Interviewer: The binder covers a largely helical surface on a DUF3795 domain-containing protein from Lachnospiraceae, where charged side chains surround a few hydrophobic ones.

The target sequence is: MKKAHQIGMKAYNAEQEEKARILDILLAGYNDGRKKTLFCVAVYLLDLQDLQAVLRQIEDRADLETLTLKEKSAFAAWLLKAAAAKNNIELKLRKKK

The starting binder, a nanobody, is: EVQLVESGGGLVQPGGSLRLSCAASGFDFDNSVMSWVRQAPGKGLEWVADIIIDTGKTHYVDSVKGRFTISRDNAKKSLYLQMNSLRAEDTAVYYCARMPSYRPEKITSGHRGQGTLVTVSS

Structure prediction before any mutation:
């Protein structure tokens, strides 16, 4: 019991560290100035496996180096929204009204 | 023109230290995420560390945590890797690279320097 709990806490901490790195990559390379809230919410709500798949899909794009920052940003956002929709997770941005 | 020039590699005994440098030019260094990646003989590229130049926030691969420190000097447009307690498994060509790459194998020649060799051997 004690050993299983320790393993669970270690896995959780490692997951949160990797999510933090993924957020930093998204903000540094894929934020056209308008995506910070979306990226923060997506990283908070989505499972690590889905976030990793999004990063792999972005980097698998053959024409990535020819895209503008605006195009890269739109693609990253689109993939995150698609991953959220697949899991019935709503990426609520608070500015409804 | 983007240029990244690594230096500071050499031969060192296990337990020793080296400090790698990378001189950057031709891009907006201050608003970049920079990284060190390495390639051991016969192996692919492995991510080692990254730093957000603006904030100084860092991340490390587990195998170097507590031994390596990534840092920068914004005035000199330079990136550093202080390597302590070196081990034979740290032997590799070390590259500084522009972010963002989640997958180090995707970093192309336009986004990294020529590299500097670190050999850790008795």
């Amino acid at each position: 019991m004690k050993k299983a709990h320790q393993i669970g806490m270690k896995a959780y901490n490692a997951e949160q560290e990797e999510k933090a790195r993924i957020l930093d990559i998204l903000l540094a390379g894929y934020n056209d100035g308008r995506k910070k809230t979306l990226f923060c919410v997506a990283v908070y709500l989505l499972d690590l496996q889905d976030l990793q798949a999004v990063l792999r899909q972005i980097e698998d794009r053959a024409d990535l180096e020819t895209l503008t920052l605006k195009e890269k940003s739109a693609f990253a956002a689109w993939l995150l929204k698609a991953a959220a929709a697949k899991n019935n997770i709503e990426l609520k941005l608070r500015k409804k009204k | 023109e983007v240029q990244l020039v690594e230096s500071g590699g050499g031969l060192v005994q296990p337990g020793g230290s080296l400090r790698l440098s990378c001189a950057a030019s031709g891009f907006d260094f201050d608003n970049s995420v920079m990284s060190w990646v390495r390639q051991a003989p016969g192996k692919g590229l492995e991510w080692v560390a990254d730093i957000i130049i603006d904030t100084g926030k860092t991340h490390y691969v587990d195998s170097v945590k507590g031994r390596f420190t990534i840092s920068r000097d914004n005035a000199k447009k330079s990136l550093y890797l202080q390597m302590n307690s070196l081990r034979a498994e740290d032997t590799a060509v070390y590259y500084c690279a522009r972010m963002p790459s989640y997958r180090p194998e995707k970093i192309t020649s336009g986004h990294r320097g020529q590299g500097t060799l670190v050999t850790v051997s008795s």

Numbering runs sequentially along each chain, with no antibody scheme. How do the two meet?

Designer: The binder's CDR2 loop lies against target Ala20, Arg21 and Asp24, while CDR3 reaches from target Ile22 and Ile25 across to Arg56, Glu59 and Asp60. All structures and outcomes here are computed, not measured, so real binding may differ.

Interviewer: What happens to binding in the first trial, M99L?

Designer: It is predicted to go up, and this variant becomes the incumbent, the best design so far and the basis for the next change. Neither methionine nor leucine at this CDR3 position keeps a steady contact with the target, so the contacts don't explain the gain.

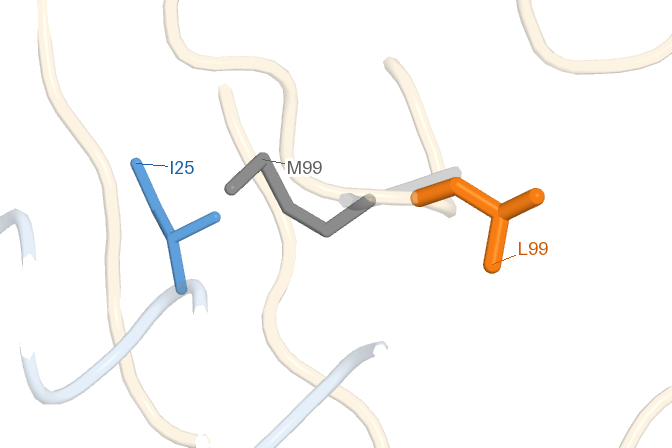
M99L near target Ile25, with the old side chain gray, the new one orange and target residues blue. Here and below, any dashes link polar atoms that lie close in one sampled model; the text goes by what most predictions agree on, which may be fewer bonds.

Interviewer: Does Y102F together with H111D tend to improve binding or spoil it?

Designer: It is expected to spoil it badly. In CDR3, Tyr102 hydrogen-bonds to target Glu18 and Gln52, and His111 to target Glu65. The variant has no reliable placement on the target. Phenylalanine lacks the bonding hydroxyl, and aspartate may be repelled by Glu65, but this trial can't separate the two effects.

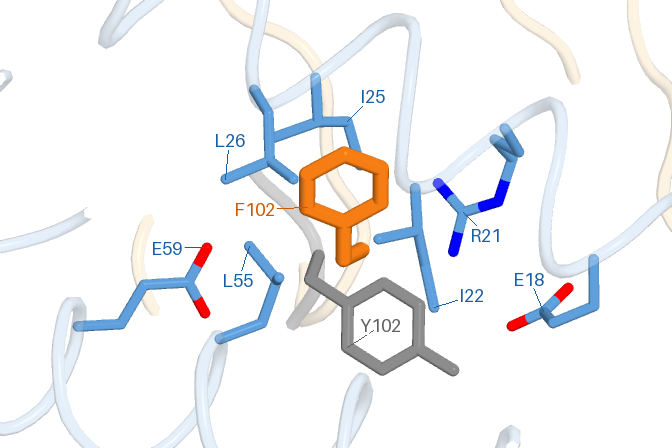
Y102F overlaid on the incumbent's pose, with target Glu18, Ile22, Ile25 and Leu55.

Interviewer: Is the pair S101Y and R103Y worth making?

Designer: Probably, since a gain in binding is predicted. In CDR3, Ser101 only grazes the target, whereas Tyr101 rests against its Glu59 and Leu64 and hydrogen-bonds to its Glu65. Tyr103 gives up the arginine's salt bridges to target Glu59 and Asp60, but lies against Leu55 and Arg56 and bonds to the backbone of Gln52.

Binder Glu105 also gains a salt bridge to target Arg56, and binder Lys106 now presses against Asp60. Both changes carry forward, though neither can take the credit alone.

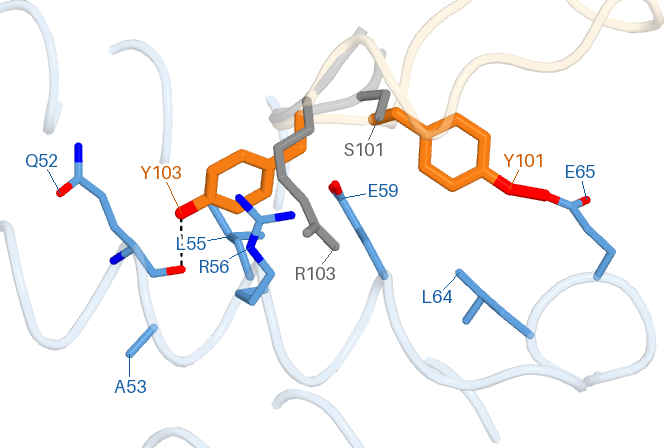
S101Y and R103Y with target Gln52, Leu55, Arg56, Glu59, Leu64 and Glu65.

Interviewer: Does the Y101G variant hold the target more tightly?

Designer: Seemingly not; its modelled grip loosens. The tyrosine's contacts with target Leu64 and Glu65 disappear, leaving a faint touch on Glu59. Those losses need not be the cause, because glycine also frees the backbone and may unsettle CDR3.

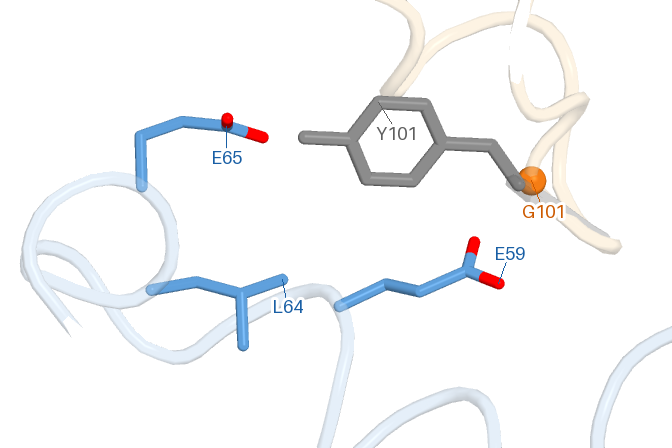
Y101G with target Glu59, Leu64 and Glu65.

Interviewer: Which direction does binding move with Y102K?

Designer: Sharply downward, in the prediction. Besides making hydrogen bonds, binder Tyr102 nestles among target Ile22, Ile25 and Leu55. With lysine, no convincing complex emerges. A flexible, charged chain is presumably a poor substitute for a ring on that hydrophobic patch.

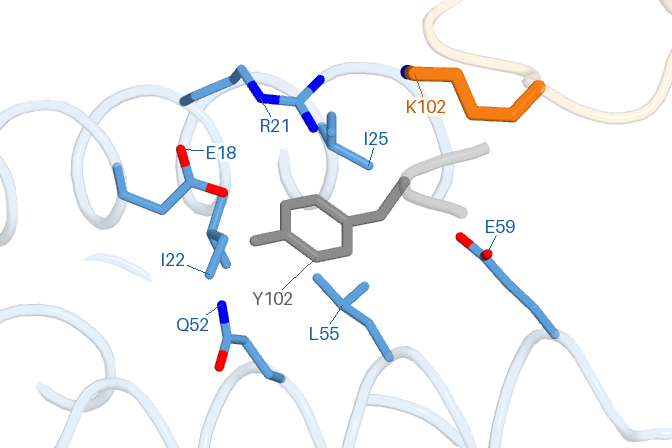
Y102K overlaid on the incumbent's pose, with target Glu18, Ile22, Ile25, Gln52 and Leu55.

Interviewer: What happens to binding with D50G?

Designer: It is predicted to drop steeply. Asp50 in CDR2 forms a salt bridge with target Arg21, and the glycine variant can't be placed with confidence. Glycine offers the arginine neither a charge nor a side chain, which suggests that this pairing anchors CDR2.

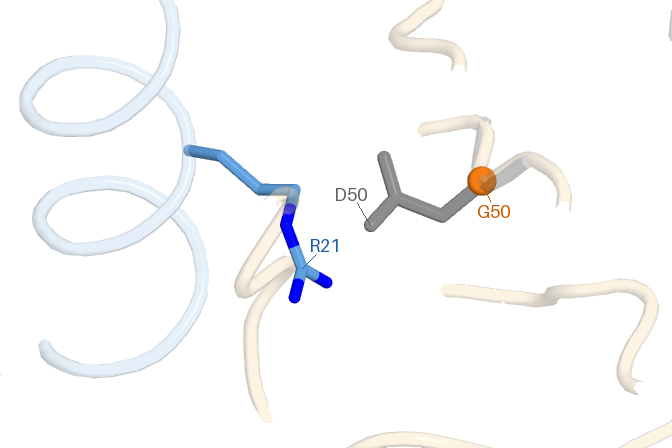
D50G overlaid on the incumbent's pose, with target Arg21.

Interviewer: Tell me whether K106S tends to help or harm binding.

Designer: It is expected to harm it greatly. Lys106 in CDR3 lies along target Glu59 and Asp60 and forms a salt bridge with the latter. With serine, the binding arrangement becomes uncertain, plausibly because a short, neutral side chain can't complement that acidic pair.

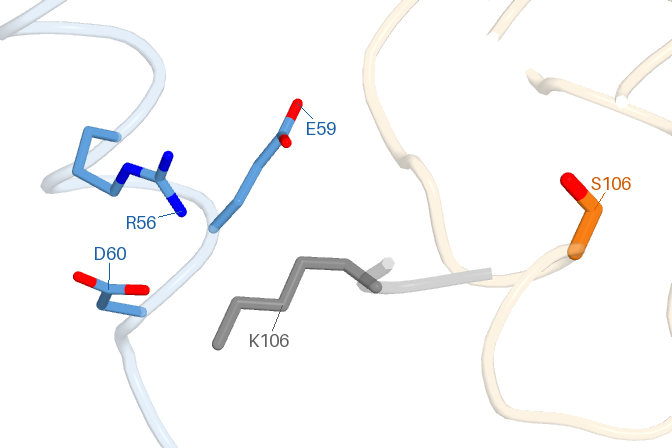
K106S overlaid on the incumbent's pose, with target Arg56, Glu59 and Asp60.

Interviewer: How about Y102R with E105D? Worth it?

Designer: Probably not; binding is predicted to fall a long way. The incumbent has Tyr102 on the hydrophobic patch and Glu105 paired with target Arg56, while the variant yields no dependable structure for the complex. Arginine would put a charge on the patch, and the shorter aspartate may not reach its partner. Either or both could be responsible.

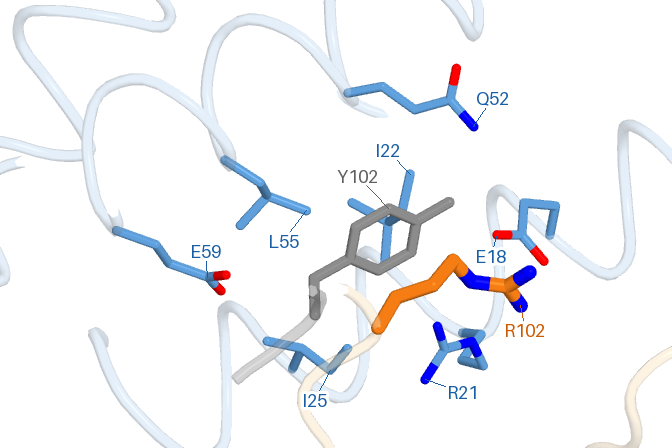
Y102R overlaid on the incumbent's pose, with target Glu18, Arg21, Ile22, Ile25 and Leu55.

Interviewer: Does Y102L give a tighter hold?

Designer: Seemingly not; the predicted hold is far weaker. Leucine still touches target Ile22, Ile25, Gln52 and Leu55 and keeps the backbone hydrogen bond to Glu59. But the hydrogen bonds to Glu18 and Gln52 vanish, and binder Tyr101 loses contact with target Leu64. Hydrophobic bulk alone appears insufficient for a site that suits a ring with a polar tip.

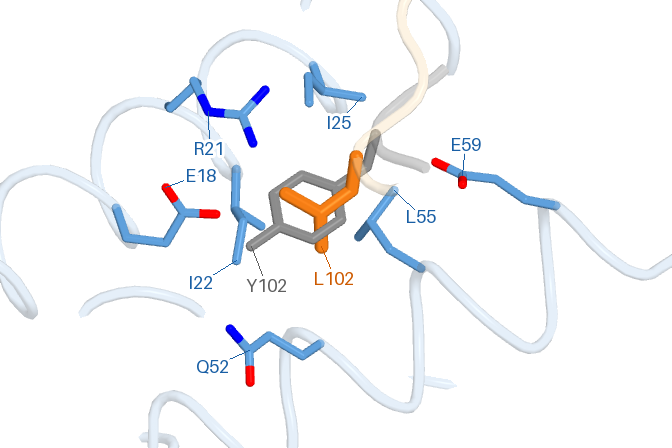
Y102L with target Glu18, Ile22, Ile25, Gln52, Leu55 and Glu59.

Interviewer: Which way does binding move with Y101A?

Designer: Nowhere much; predicted binding stays about level, and the incumbent keeps Tyr101. Alanine merely brushes target Arg21 and Glu59, so the tyrosine's contacts with Leu64 and Glu65 look dispensable. Since glycine fares worse here, backbone restraint may matter more than side-chain size.

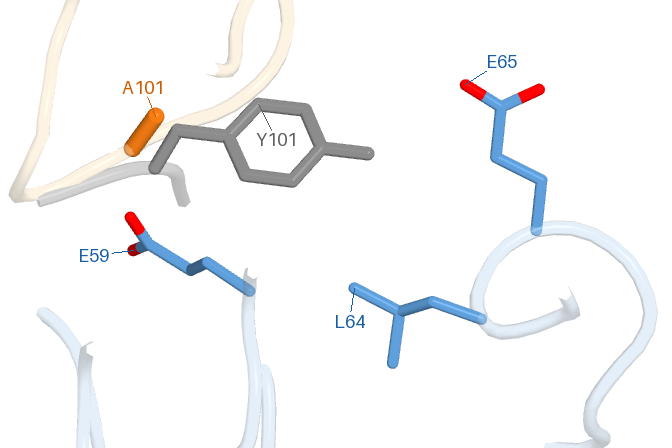
Y101A with target Glu59, Leu64 and Glu65.

Interviewer: What becomes of binding in the Y103N variant?

Designer: It is computed to fall heavily. Asparagine keeps the backbone hydrogen bond to target Glu59 but loses the ring's contacts with Leu55 and Arg56 and the bond to Gln52. Binder Glu105 also parts from target Arg56, and binder Tyr101 from Leu64. A large side chain here may both cover the helix and brace its loop neighbours.

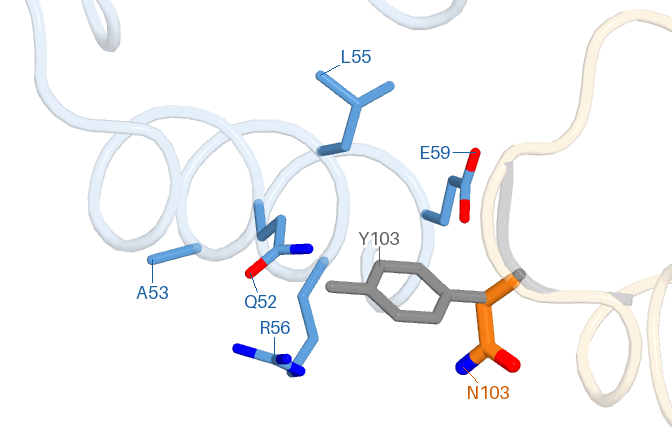
Y103N with target Gln52, Leu55, Arg56 and Glu59.

Interviewer: Would K106N tend to improve binding or spoil it?

Designer: It spoils predicted binding severely. Where the binder's lysine pairs with target Asp60, asparagine leaves no well-defined complex. It can form hydrogen bonds, but polarity apparently can't replace lysine's charge and reach.

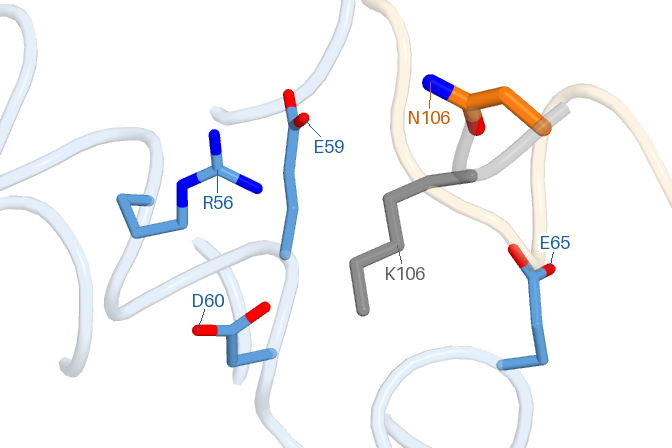
K106N overlaid on the incumbent's pose, with target Arg56, Glu59, Asp60 and Glu65.

Interviewer: Is K106H worthwhile, at the same position?

Designer: Probably not; a large loss of binding is predicted. Again the binder's placement is unresolved. Histidine is shorter than lysine and mostly uncharged at neutral pH, so all three replacements point to a need for a long, positive side chain beside target Asp60.

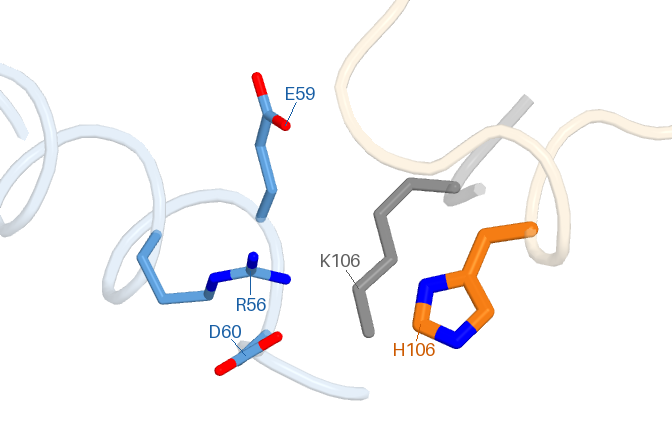
K106H overlaid on the incumbent's pose, with target Arg56, Glu59 and Asp60.

Interviewer: Does the H59Q variant grip more firmly?

Designer: Apparently not; its modelled grip is much looser. His59 in CDR2 sits against target Ala20 and Arg21 and hydrogen-bonds to Asp24. Glutamine could in principle make such a bond, yet no trustworthy pose results. The flat ring may supply a fit that a flexible amide lacks.

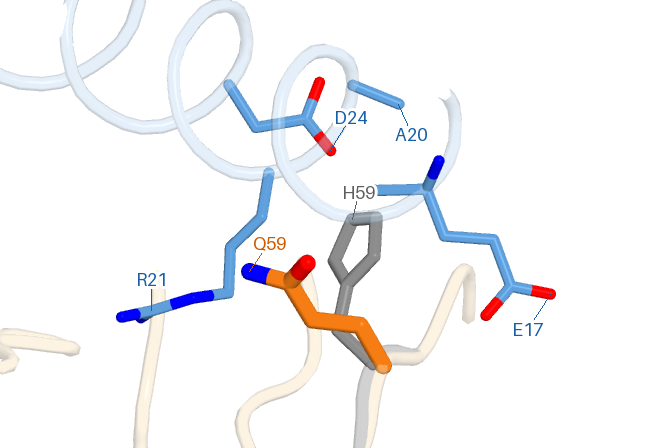
H59Q overlaid on the incumbent's pose, with target Ala20, Arg21 and Asp24.

Interviewer: Where does binding go with K57P and H59D together?

Designer: Far downward, by prediction. Binder Lys57 and His59 both engage target Asp24, through a salt bridge and a hydrogen bond respectively, and the variant finds no clear seat. Proline removes a positive charge and constrains the backbone, while aspartate would set one acid beside another. The share due to each is unknown.

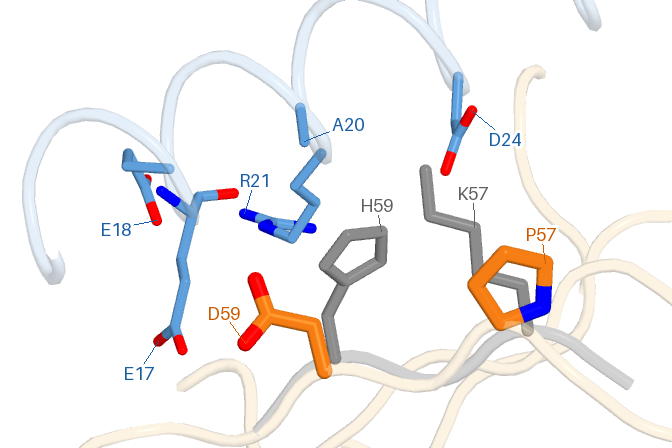
K57P and H59D overlaid on the incumbent's pose, with target Ala20, Arg21 and Asp24.

Interviewer: What does P100V do to binding?

Designer: It is expected to lower it greatly. Pro100 in CDR3 rests on target Ile25, and with valine the complex is poorly determined. Valine is hydrophobic too, so the likelier loss is proline's ring, which may shape the loop just ahead of binder Tyr102.

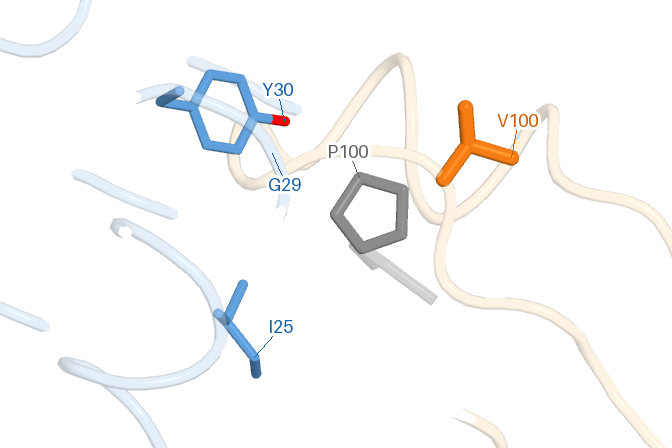
P100V overlaid on the incumbent's pose, with target Ile25, Gly29 and Tyr30.

Interviewer: Does I52F tend to strengthen binding or weaken it?

Designer: It is predicted to strengthen it, and the change is kept. Ile52 in CDR2 contacts only target Asp24, whereas phenylalanine also reaches Ile25 and Ala28. The broader ring probably helps by covering more of the helix's nonpolar surface.

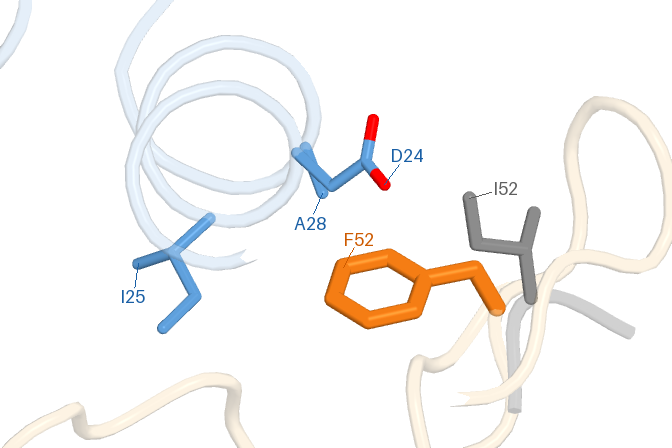
I52F with target Asp24, Ile25 and Ala28.

Interviewer: Which design ranks best overall?

Designer: The one carrying M99L, S101Y, R103Y and I52F. Its predicted binding is far better than the starting design's, and its interface is modelled with confidence.

Its sequence is: EVQLVESGGGLVQPGGSLRLSCAASGFDFDNSVMSWVRQAPGKGLEWVADIFIDTGKTHYVDSVKGRFTISRDNAKKSLYLQMNSLRAEDTAVYYCARLPYYYPEKITSGHRGQGTLVTVSS

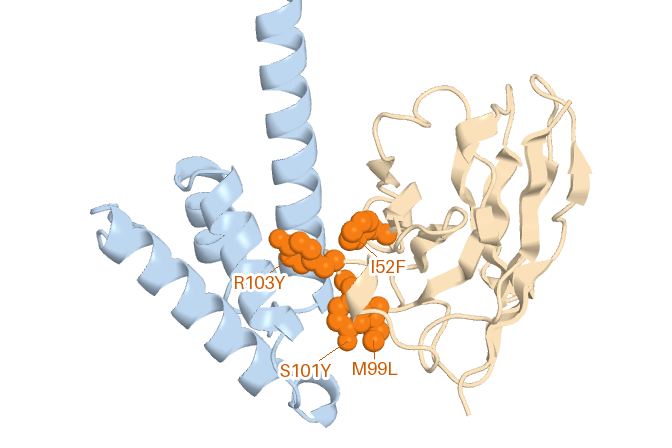
The whole final complex, with the target pale blue, the binder pale orange and side chains that differ from the start as orange spheres.

Interviewer: What does this target want from a binder?

Designer: The predictions favor rings on its hydrophobic surface and complementary charges around them. In CDR3, that means Tyr102 covering target Ile22, Ile25 and Leu55 while bonding to Glu18 and Gln52, and a large residue such as Tyr103 against target Leu55 and Arg56. They also favor Pro100, probably for loop shape, and the long, positive Lys106 at target Asp60. Binder position 101 is more forgiving, accepting alanine about as well as tyrosine, and Leu99 is preferred for reasons the contacts don't reveal.

In CDR2, they favor the acidic Asp50 opposite target Arg21, the ring of His59 beside target Asp24, and the aromatic Phe52 over target Ile25 and Ala28. Binder Lys57, Glu105 and His111 add polar contacts, though no trial changes them alone.

The predictions argue against glycine at binder position 50 or 101, a leucine or charged residue at 102, a small amide at 103, and a shorter, neutral side chain at 106.